# Mutating a nanobody against a DUF86 domain-containing protein

The nanobody covered a mostly helical surface of its target, a DUF86 domain-containing protein from Phaeodactylibacter sp., where lysines and other charged residues bordered a nonpolar patch. All structures and binding effects described here were computed, not measured.

Target sequence: MSARPDDRERFIHIIEAIDRIKRFTGEMDFEAFSKDEVVQFAIIKNFEIIGEAAYHLTDEVREANPQVEWKKIMAFRHILVHDYYKINLEIVWKARKNKIDELRKQIKEILAENQ

Starting nanobody: EVQLLESGGGLVQAGDSLRLSCAASGRTDDIVLMGWFRQAPGKEREFVAAIFGWGDYPYYADSVKGRFTISRDNAKNTVYLQMNSLKPEDTAIYYCAANVDPDVSGLRREKMYDYWGQGTQVTVSS

Backbone model:
């Protein structure tokens, strides 16, 4: 028995959020990103969706897929902003550049295995 | 559970460098944040540096910015604190700490860290 229907929808939410982050940032470099508050808040919201969806997955699913950095991903949403209003631009940008493609691949593989 | 073991402390002269290591063992996949605190004689324990596990973003106390560098080797579950341009006021017991709670806030507050090492002494003579 693999993922429950609820877990499959949460995987889909993660994929969709990653795809929104990529679409909204497009071909921006960090300088362009740092000047565009609309994009900044849009991708922060989608990182929150990723963390929330991961949090609501069953323990069974997370334990079956230890290749995904679940706890780190869930905790990430708490450090996107410090002092409740200052965006951690470098943290957000580095996750966009270095982390979300691998996560997307991992989630797609899990979905393919749990049809 | 998580166990933390510090190493690399010692006696050095002002201006010298020293590198501390903190090896984590046990359920290390649960670690989301690792950091260093220090306690000088007669003072409260204070935040030095921390590194977040996803993205590896470092945080520093103002008193050590530009002199200390925190880094992480995920393959070895080890965090390093490179301490350059050491001053006598850096003399303290240095403690490694780790947080495994995904709801991380107040990373500079010692109450947010679930596991602690035994400490390693750093002494900087003038």
């Amino acid at each position: 028995m693999s993922a429950r229907p609820d877990d499959r929808e949460r995987f889909i939410h993660i994929i969709e959020a990653i795809d929104r982050i990529k679409r909204f940032t497009g071909e921006m470099d960090f300088e362009a990103f740092s000047k565009d508050e609309v994009v900044q808040f849009a991708i922060i919201k989608n990182f929150e969706i990723i963390g929330e969806a991961a949090y609501h997955l069953t323990d069974e699913v997370r334990e079956a897929n230890p290749q995904v950095e679940w706890k780190k991903i869930m905790a990430f949403r708490h450090i996107l902003v410090h002092d409740y209003y200052k965006i951690n631009l470098e943290i957000v940008w580095k996750a966009r550049k270095n982390k979300i493609d691998e996560l997307r691949k991992q989630i797609k593989e899990i979905l393919a295995e749990n049809q | 559970e998580v166990q933390l073991l510090e190493s690399g402390g010692g006696l050095v002269q002002a201006g010298d460098s020293l590198r501390l290591s903190c090896a984590a063992s046990g359920r290390t996949d649960d670690i989301v944040l690792m950091g260093w605190f220090r306690q000088a004689p007669g003072k409260e324990r204070e935040f030095v540096a921390a590194i977040f596990g996803w993205g590896d973003y470092p945080y520093y106390a103002d008193s050590v910015k530009g002199r200390f560098t925190i880094s992480r080797d995920n393959a070895k579950n080890t965090v390093y604190l490179q301490m350059n341009s050491l001053k006598p006021e850096d003399t303290a017991i240095y403690y490694c700490a780790a947080n495994v709670d995904p709801d991380v806030s107040g990373l500079r507050r010692e109450k947010m860290y679930d596991y602690w090492g035994q400490g390693t002494q750093v002494t900087v003579s003038s």

Residues are numbered sequentially along each chain, not by an antibody scheme. Each variant was compared with its parent, the best design up to that point.

## Tryptophan 54 to glutamate

Trp54, in the binder's CDR2 loop, lay against target Phe47, Glu69, Lys72, Ile73, Phe76, Ala95 and Lys99. Modeling suggested that, upon mutation to glutamate, the binder lost affinity. No reliable complex emerged, probably because a small, charged side chain could not replace the indole on this largely nonpolar patch.

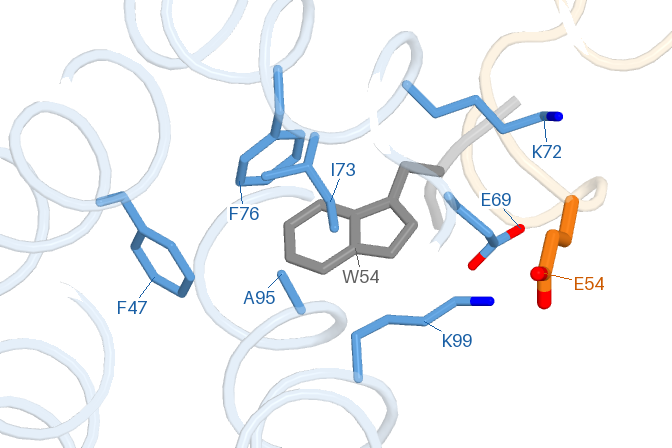
Tryptophan 54 (gray) to glutamate (orange), overlaid on the parent's pose, with target residues including Phe47, Ile73 and Phe76 in blue. Only one of the repeated predictions is pictured each time, with dashes for its possible hydrogen bonds; a bond that most other predictions lack is treated as absent in the text.

## Aspartate 103 to threonine

The binder's Asp103, in CDR3, hydrogen-bonded to target His78. The predicted outcome of threonine here was weaker binding. The variant could not be placed with confidence, suggesting that a short hydroxyl side chain was a poor substitute for the carboxylate.

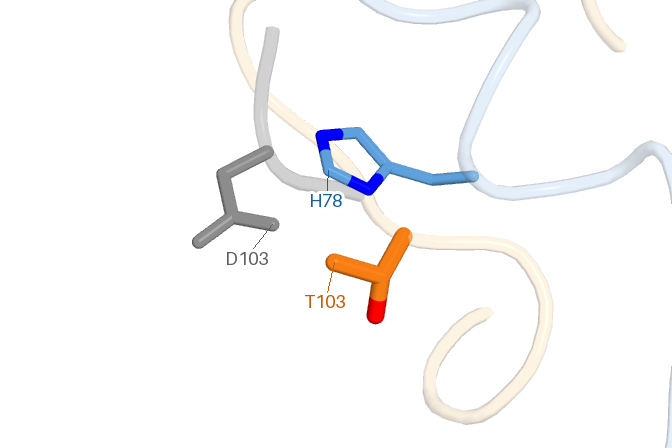
Aspartate 103 to threonine, overlaid on the parent's pose beside target His78.

## Valine 104 to leucine

Val104 of CDR3 only brushed target Ala75 and His78. Relative to the parent, the leucine variant was predicted to bind about the same. Leucine settled against Ala75 and Ile79, and binder Pro102 reached target Lys71, but the added contact brought no evident benefit. Valine was kept.

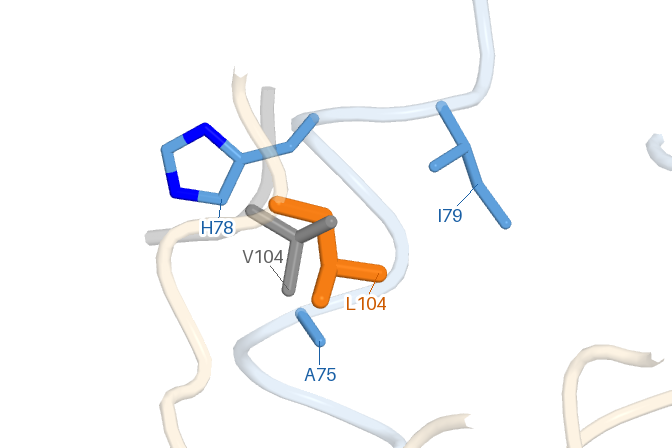
Valine 104 to leucine, with target Ala75, His78 and Ile79.

## Tyrosine 57 to lysine

Tyr57 of CDR2 rested on target Glu90 and Ile91. The mutation to lysine was predicted to be affinity-reducing. No dependable pose was found. Lysine might have paired with Glu90, but the ring's broad surface apparently mattered more.

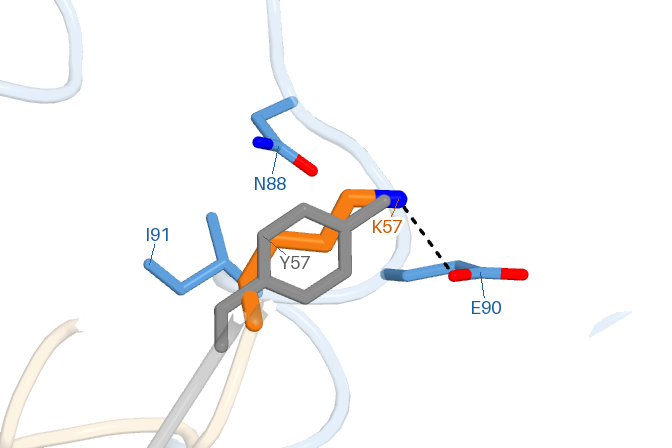
Tyrosine 57 to lysine, with target Asn88, Glu90 and Ile91.

## Glycine 55 to asparagine

Gly55 of CDR2 made only glancing contact with target Lys94 and Lys99. Carrying asparagine, the binder was greatly improved in predicted binding and became the new parent.

Asn55 packed against both lysines, hydrogen-bonded to the backbone of target Ile91, and bonded to Lys94 through its own backbone. Nearby, binder Trp54 gained a backbone hydrogen bond to Lys99, and Tyr57 gained one to target Asn88 through its side chain. Filling the space left by glycine probably seated the whole loop more firmly.

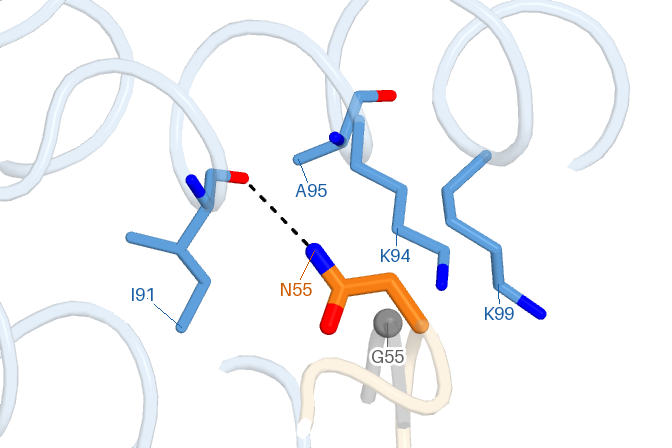
Glycine 55 to asparagine, with target Ile91, Lys94, Ala95 and Lys99.

## Tryptophan 54 to tyrosine

Trp54 now touched target Glu69, Lys72, Ile73, Phe76, Ala95 and Lys99. With tyrosine in its place, modeling suggested that the binder lost much affinity.

Tyrosine kept most contacts but missed Ala95. Binder Asn55 also slipped off Lys99 and Pro102 off Ala75, although Asp103 gained a salt bridge to target Arg77. The single ring probably filled the site less completely than the indole.

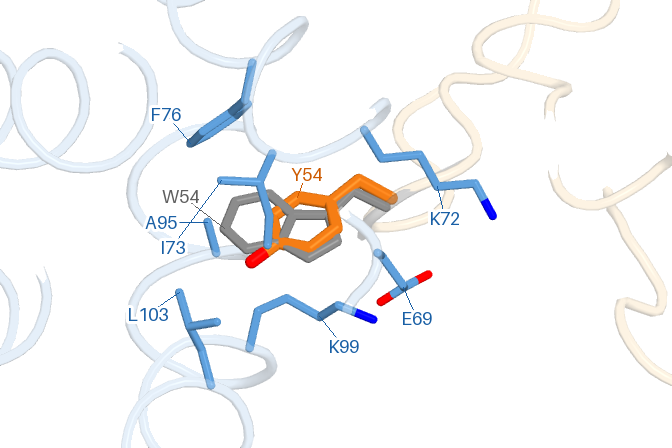
Tryptophan 54 to tyrosine, with target Ile73, Phe76, Ala95 and Lys99.

## Valine 104 to arginine

In this parent, Val104 lay against target Ile79. The computed outcome of arginine was weaker binding. Arginine left Ile79 and merely grazed His78, while binder Asp103 gained a backbone hydrogen bond to that histidine. Since leucine had been tolerated, the position seemed to prefer a nonpolar side chain.

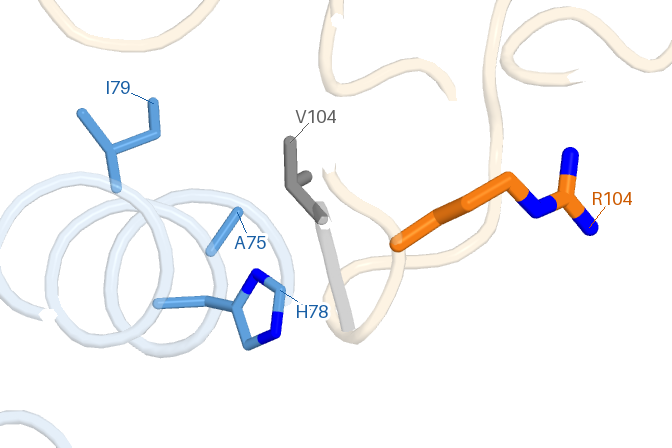
Valine 104 to arginine, with target Ala75, His78 and Ile79.

## Serine 105 to asparagine

Ser105 of CDR3 lightly touched target His82. Relative to the parent, the asparagine variant was predicted to bind better, and it was carried forward. Asn105 made no persistent contact with the target, so the contacts did not explain the gain.

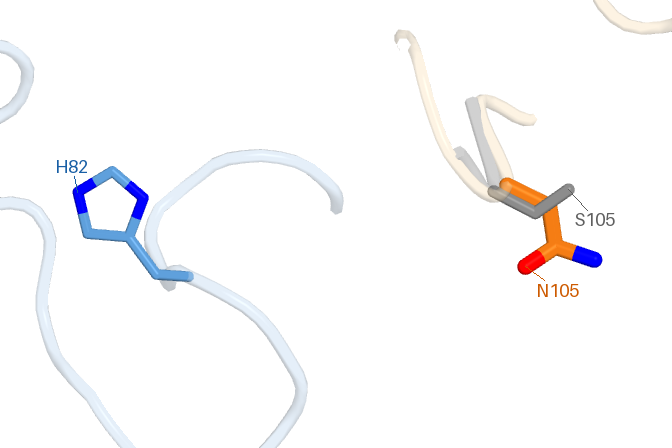
Serine 105 to asparagine, with target His82.

## Tryptophan 54 to tyrosine, alongside Asn105

Trp54 held the same contacts in the new parent, including Phe76 and Ala95. The mutation to tyrosine was predicted to be strongly affinity-reducing. Again Ala95 was lost and binder Asn55 left Lys99, despite a new backbone hydrogen bond from binder Val100 to target Lys71. The repetition supported a need for the larger ring.

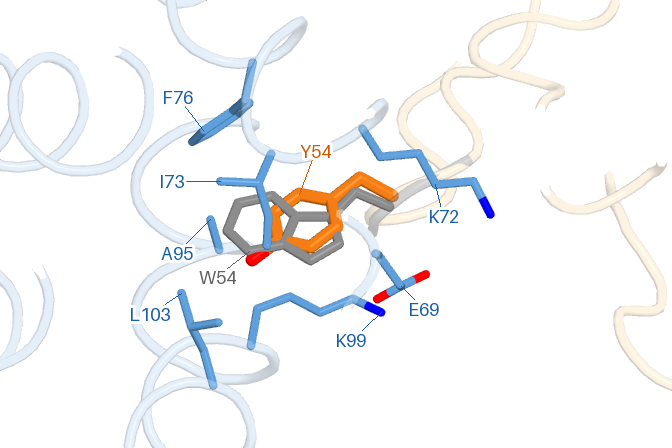
Tryptophan 54 to tyrosine in the Asn105 parent, with target Phe76, Ala95 and Lys99.

## Asparagine 55 to glutamate

Asn55 hydrogen-bonded to target Ile91 and Lys94 and leaned on Lys94 and Lys99. Carrying glutamate, the binder was severely impaired in predicted binding.

Glu55 touched Lys94, Asn98 and Lys99 but lost both hydrogen bonds and formed no salt bridge. Other contacts shifted, with binder Phe52 moving from Phe76 to Ala75. Despite the flanking lysines, a carboxylate was probably costly to bury near Ile91 and Ala95.

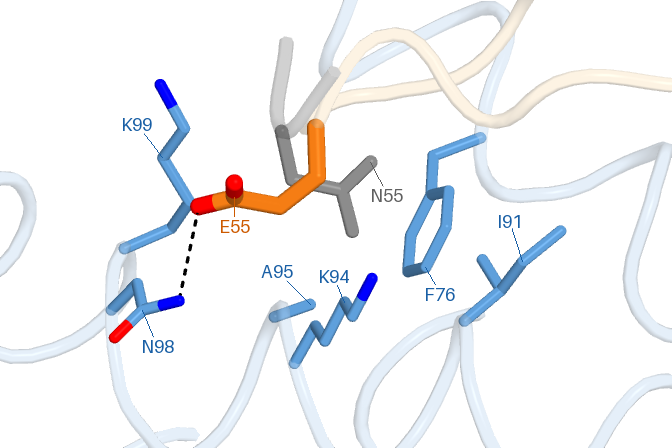
Asparagine 55 to glutamate, with target Ile91, Lys94, Asn98 and Lys99.

## Aspartate 30 to leucine

Asp30 of CDR1 lay against target Lys71 and formed a salt bridge with it. Modeling suggested that the leucine variant lost affinity. Leucine preserved the packing but not the salt bridge, which pointed to the charge as the useful feature.

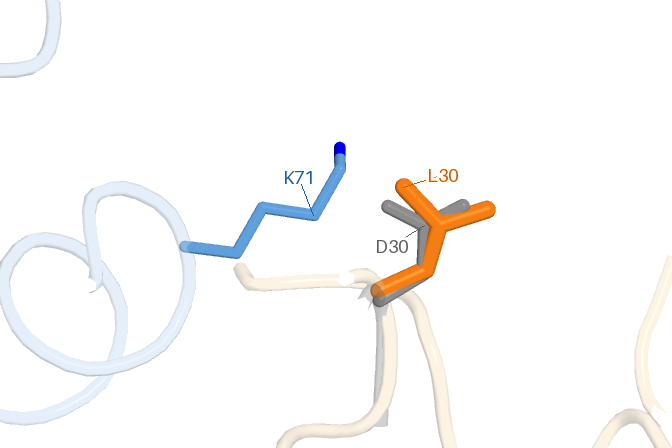
Aspartate 30 to leucine, with target Lys71.

## Glycine 53 to arginine

Gly53 of CDR2 skimmed target Glu69 and Lys72. The predicted outcome of arginine was a large loss of binding. The variant had no trustworthy pose. A bulky cation may have crowded Lys72, or the loop may have needed glycine's flexibility.

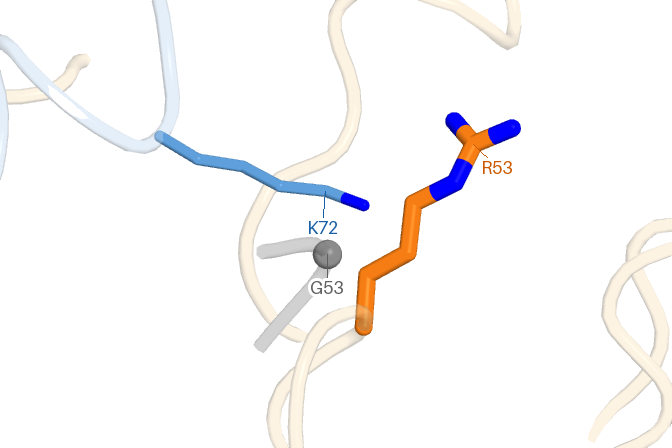
Glycine 53 to arginine, with target Lys72.

## Phenylalanine 52 to glycine

Phe52 of CDR2 covered target Phe76, Ile79 and Ile91. Relative to the parent, the glycine variant was predicted to bind worse. Gly52 held no lasting contact, and binder Asn55 and Asp56 lost their backbone hydrogen bonds to Lys94, although Trp54 reached target Phe47 and Leu103. Removing the ring likely uncovered nonpolar surface and loosened the loop.

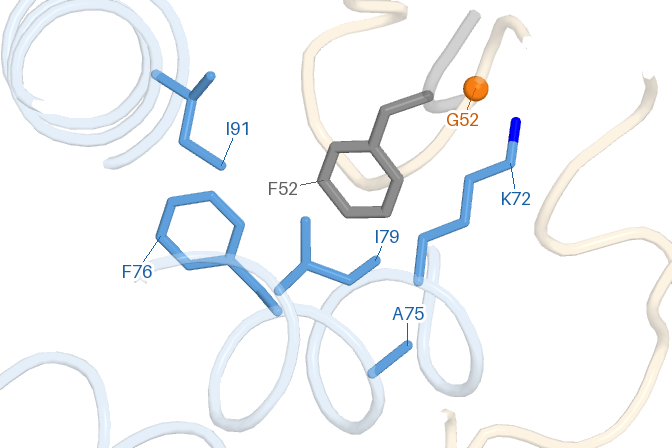
Phenylalanine 52 to glycine, with target Phe76, Ile79 and Ile91.

## Asparagine 55 to valine

The parent's Asn55 still hydrogen-bonded to target Ile91 and Lys94 and touched Lys99. The mutation to valine was predicted to be affinity-enhancing, and this variant became the parent.

Val55 nestled against Ile91, Ala95, Lys94 and Lys99. The asparagine's hydrogen bonds disappeared, as did that from binder Asp56 to Lys94, so they were apparently dispensable. Binder Arg72 also ceased to lie near the like-charged target Lys72. The site seemed to reward compact, uncharged bulk.

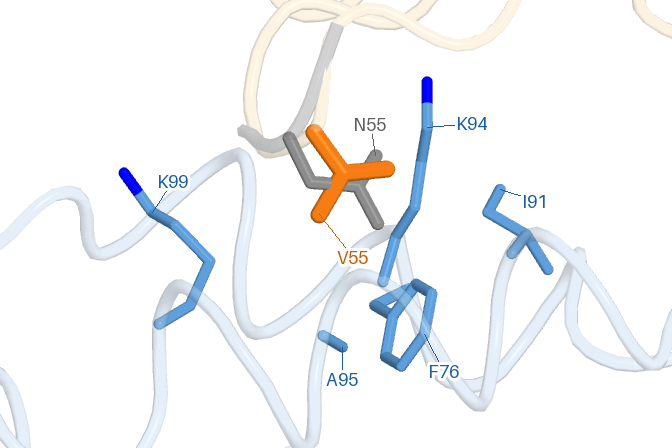
Asparagine 55 to valine, with target Ile91, Lys94, Ala95 and Lys99.

## Tyrosine 57 to lysine, alongside Val55

Tyr57 now hydrogen-bonded to target Asn88 and lay across Asn88, Glu90 and Ile91. Carrying lysine, the binder was impaired in predicted binding. Lys57 retained only Ile91 and formed no salt bridge with Glu90, while binder Phe52 left Ile91 and Val55 left Lys99. The ring probably helped to position its neighbors.

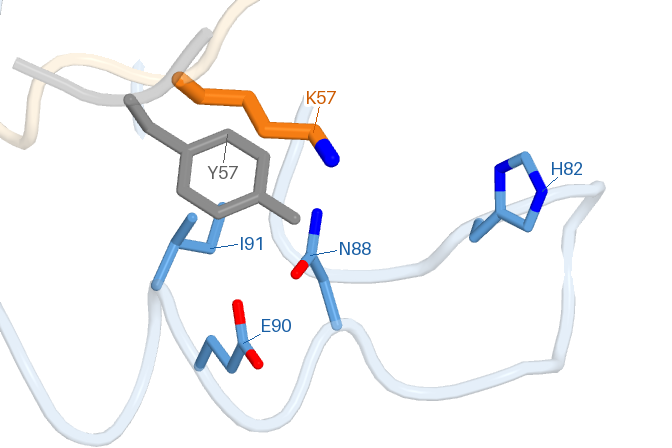
Tyrosine 57 to lysine in the Val55 parent, with target Asn88, Glu90 and Ile91.

## Phenylalanine 52 to leucine

Phe52 here spanned target Lys72, Phe76, Ile79 and Ile91. Modeling suggested that, with leucine, the binder lost much affinity. Leu52 reached only Ile79, and binder Asp103 lost the parent's salt bridge to Arg77. Nonpolar character alone seemed insufficient, although the contacts did not explain why leucine cost more than glycine had in an earlier parent.

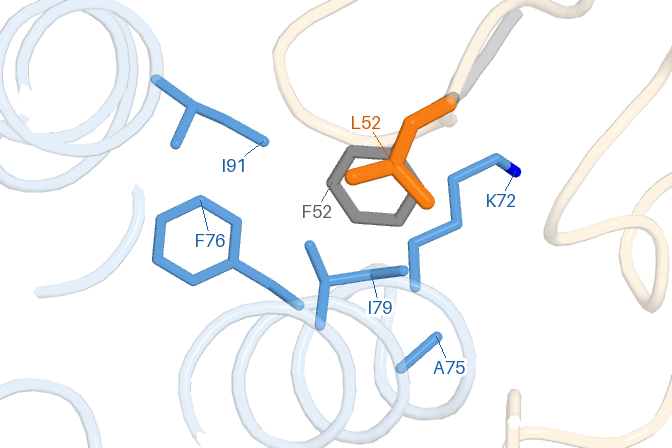
Phenylalanine 52 to leucine, with target Lys72, Phe76, Ile79 and Ile91.

## The resulting design

The best design carried glycine 55 to valine, reached by way of asparagine, and serine 105 to asparagine. It was predicted to bind far better than the starting nanobody, with a confidently modeled interface.

Final nanobody: EVQLLESGGGLVQAGDSLRLSCAASGRTDDIVLMGWFRQAPGKEREFVAAIFGWVDYPYYADSVKGRFTISRDNAKNTVYLQMNSLKPEDTAIYYCAANVDPDVNGLRREKMYDYWGQGTQVTVSS

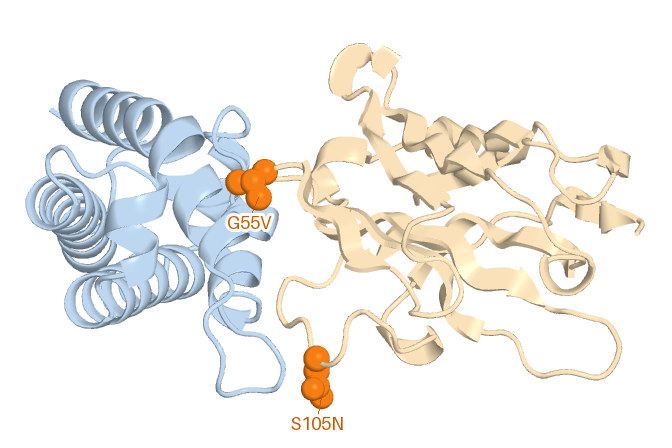
The final complex, with the target pale blue, the binder pale orange and the mutated side chains as orange spheres.

## What the target wants from a binder

The predictions favored an interface carried by CDR2: phenylalanine at binder position 52 over target Phe76, Ile79 and Ile91, tryptophan at 54 reaching Ile73, Phe76 and Ala95, and tyrosine at 57 beside Asn88. Position 55 did best with a compact, uncharged residue, especially valine. Around this core, they favored aspartates at 30 and 103, facing target Lys71 and Arg77, a nonpolar residue at 104 and, for unclear reasons, asparagine at 105.

They disfavored shrinking the aromatic side chains, replacing Gly53 with arginine, and removing either aspartate's charge. Charges introduced at 54, 55, 57 or 104 all lowered predicted binding, even where an opposite charge lay nearby on the target.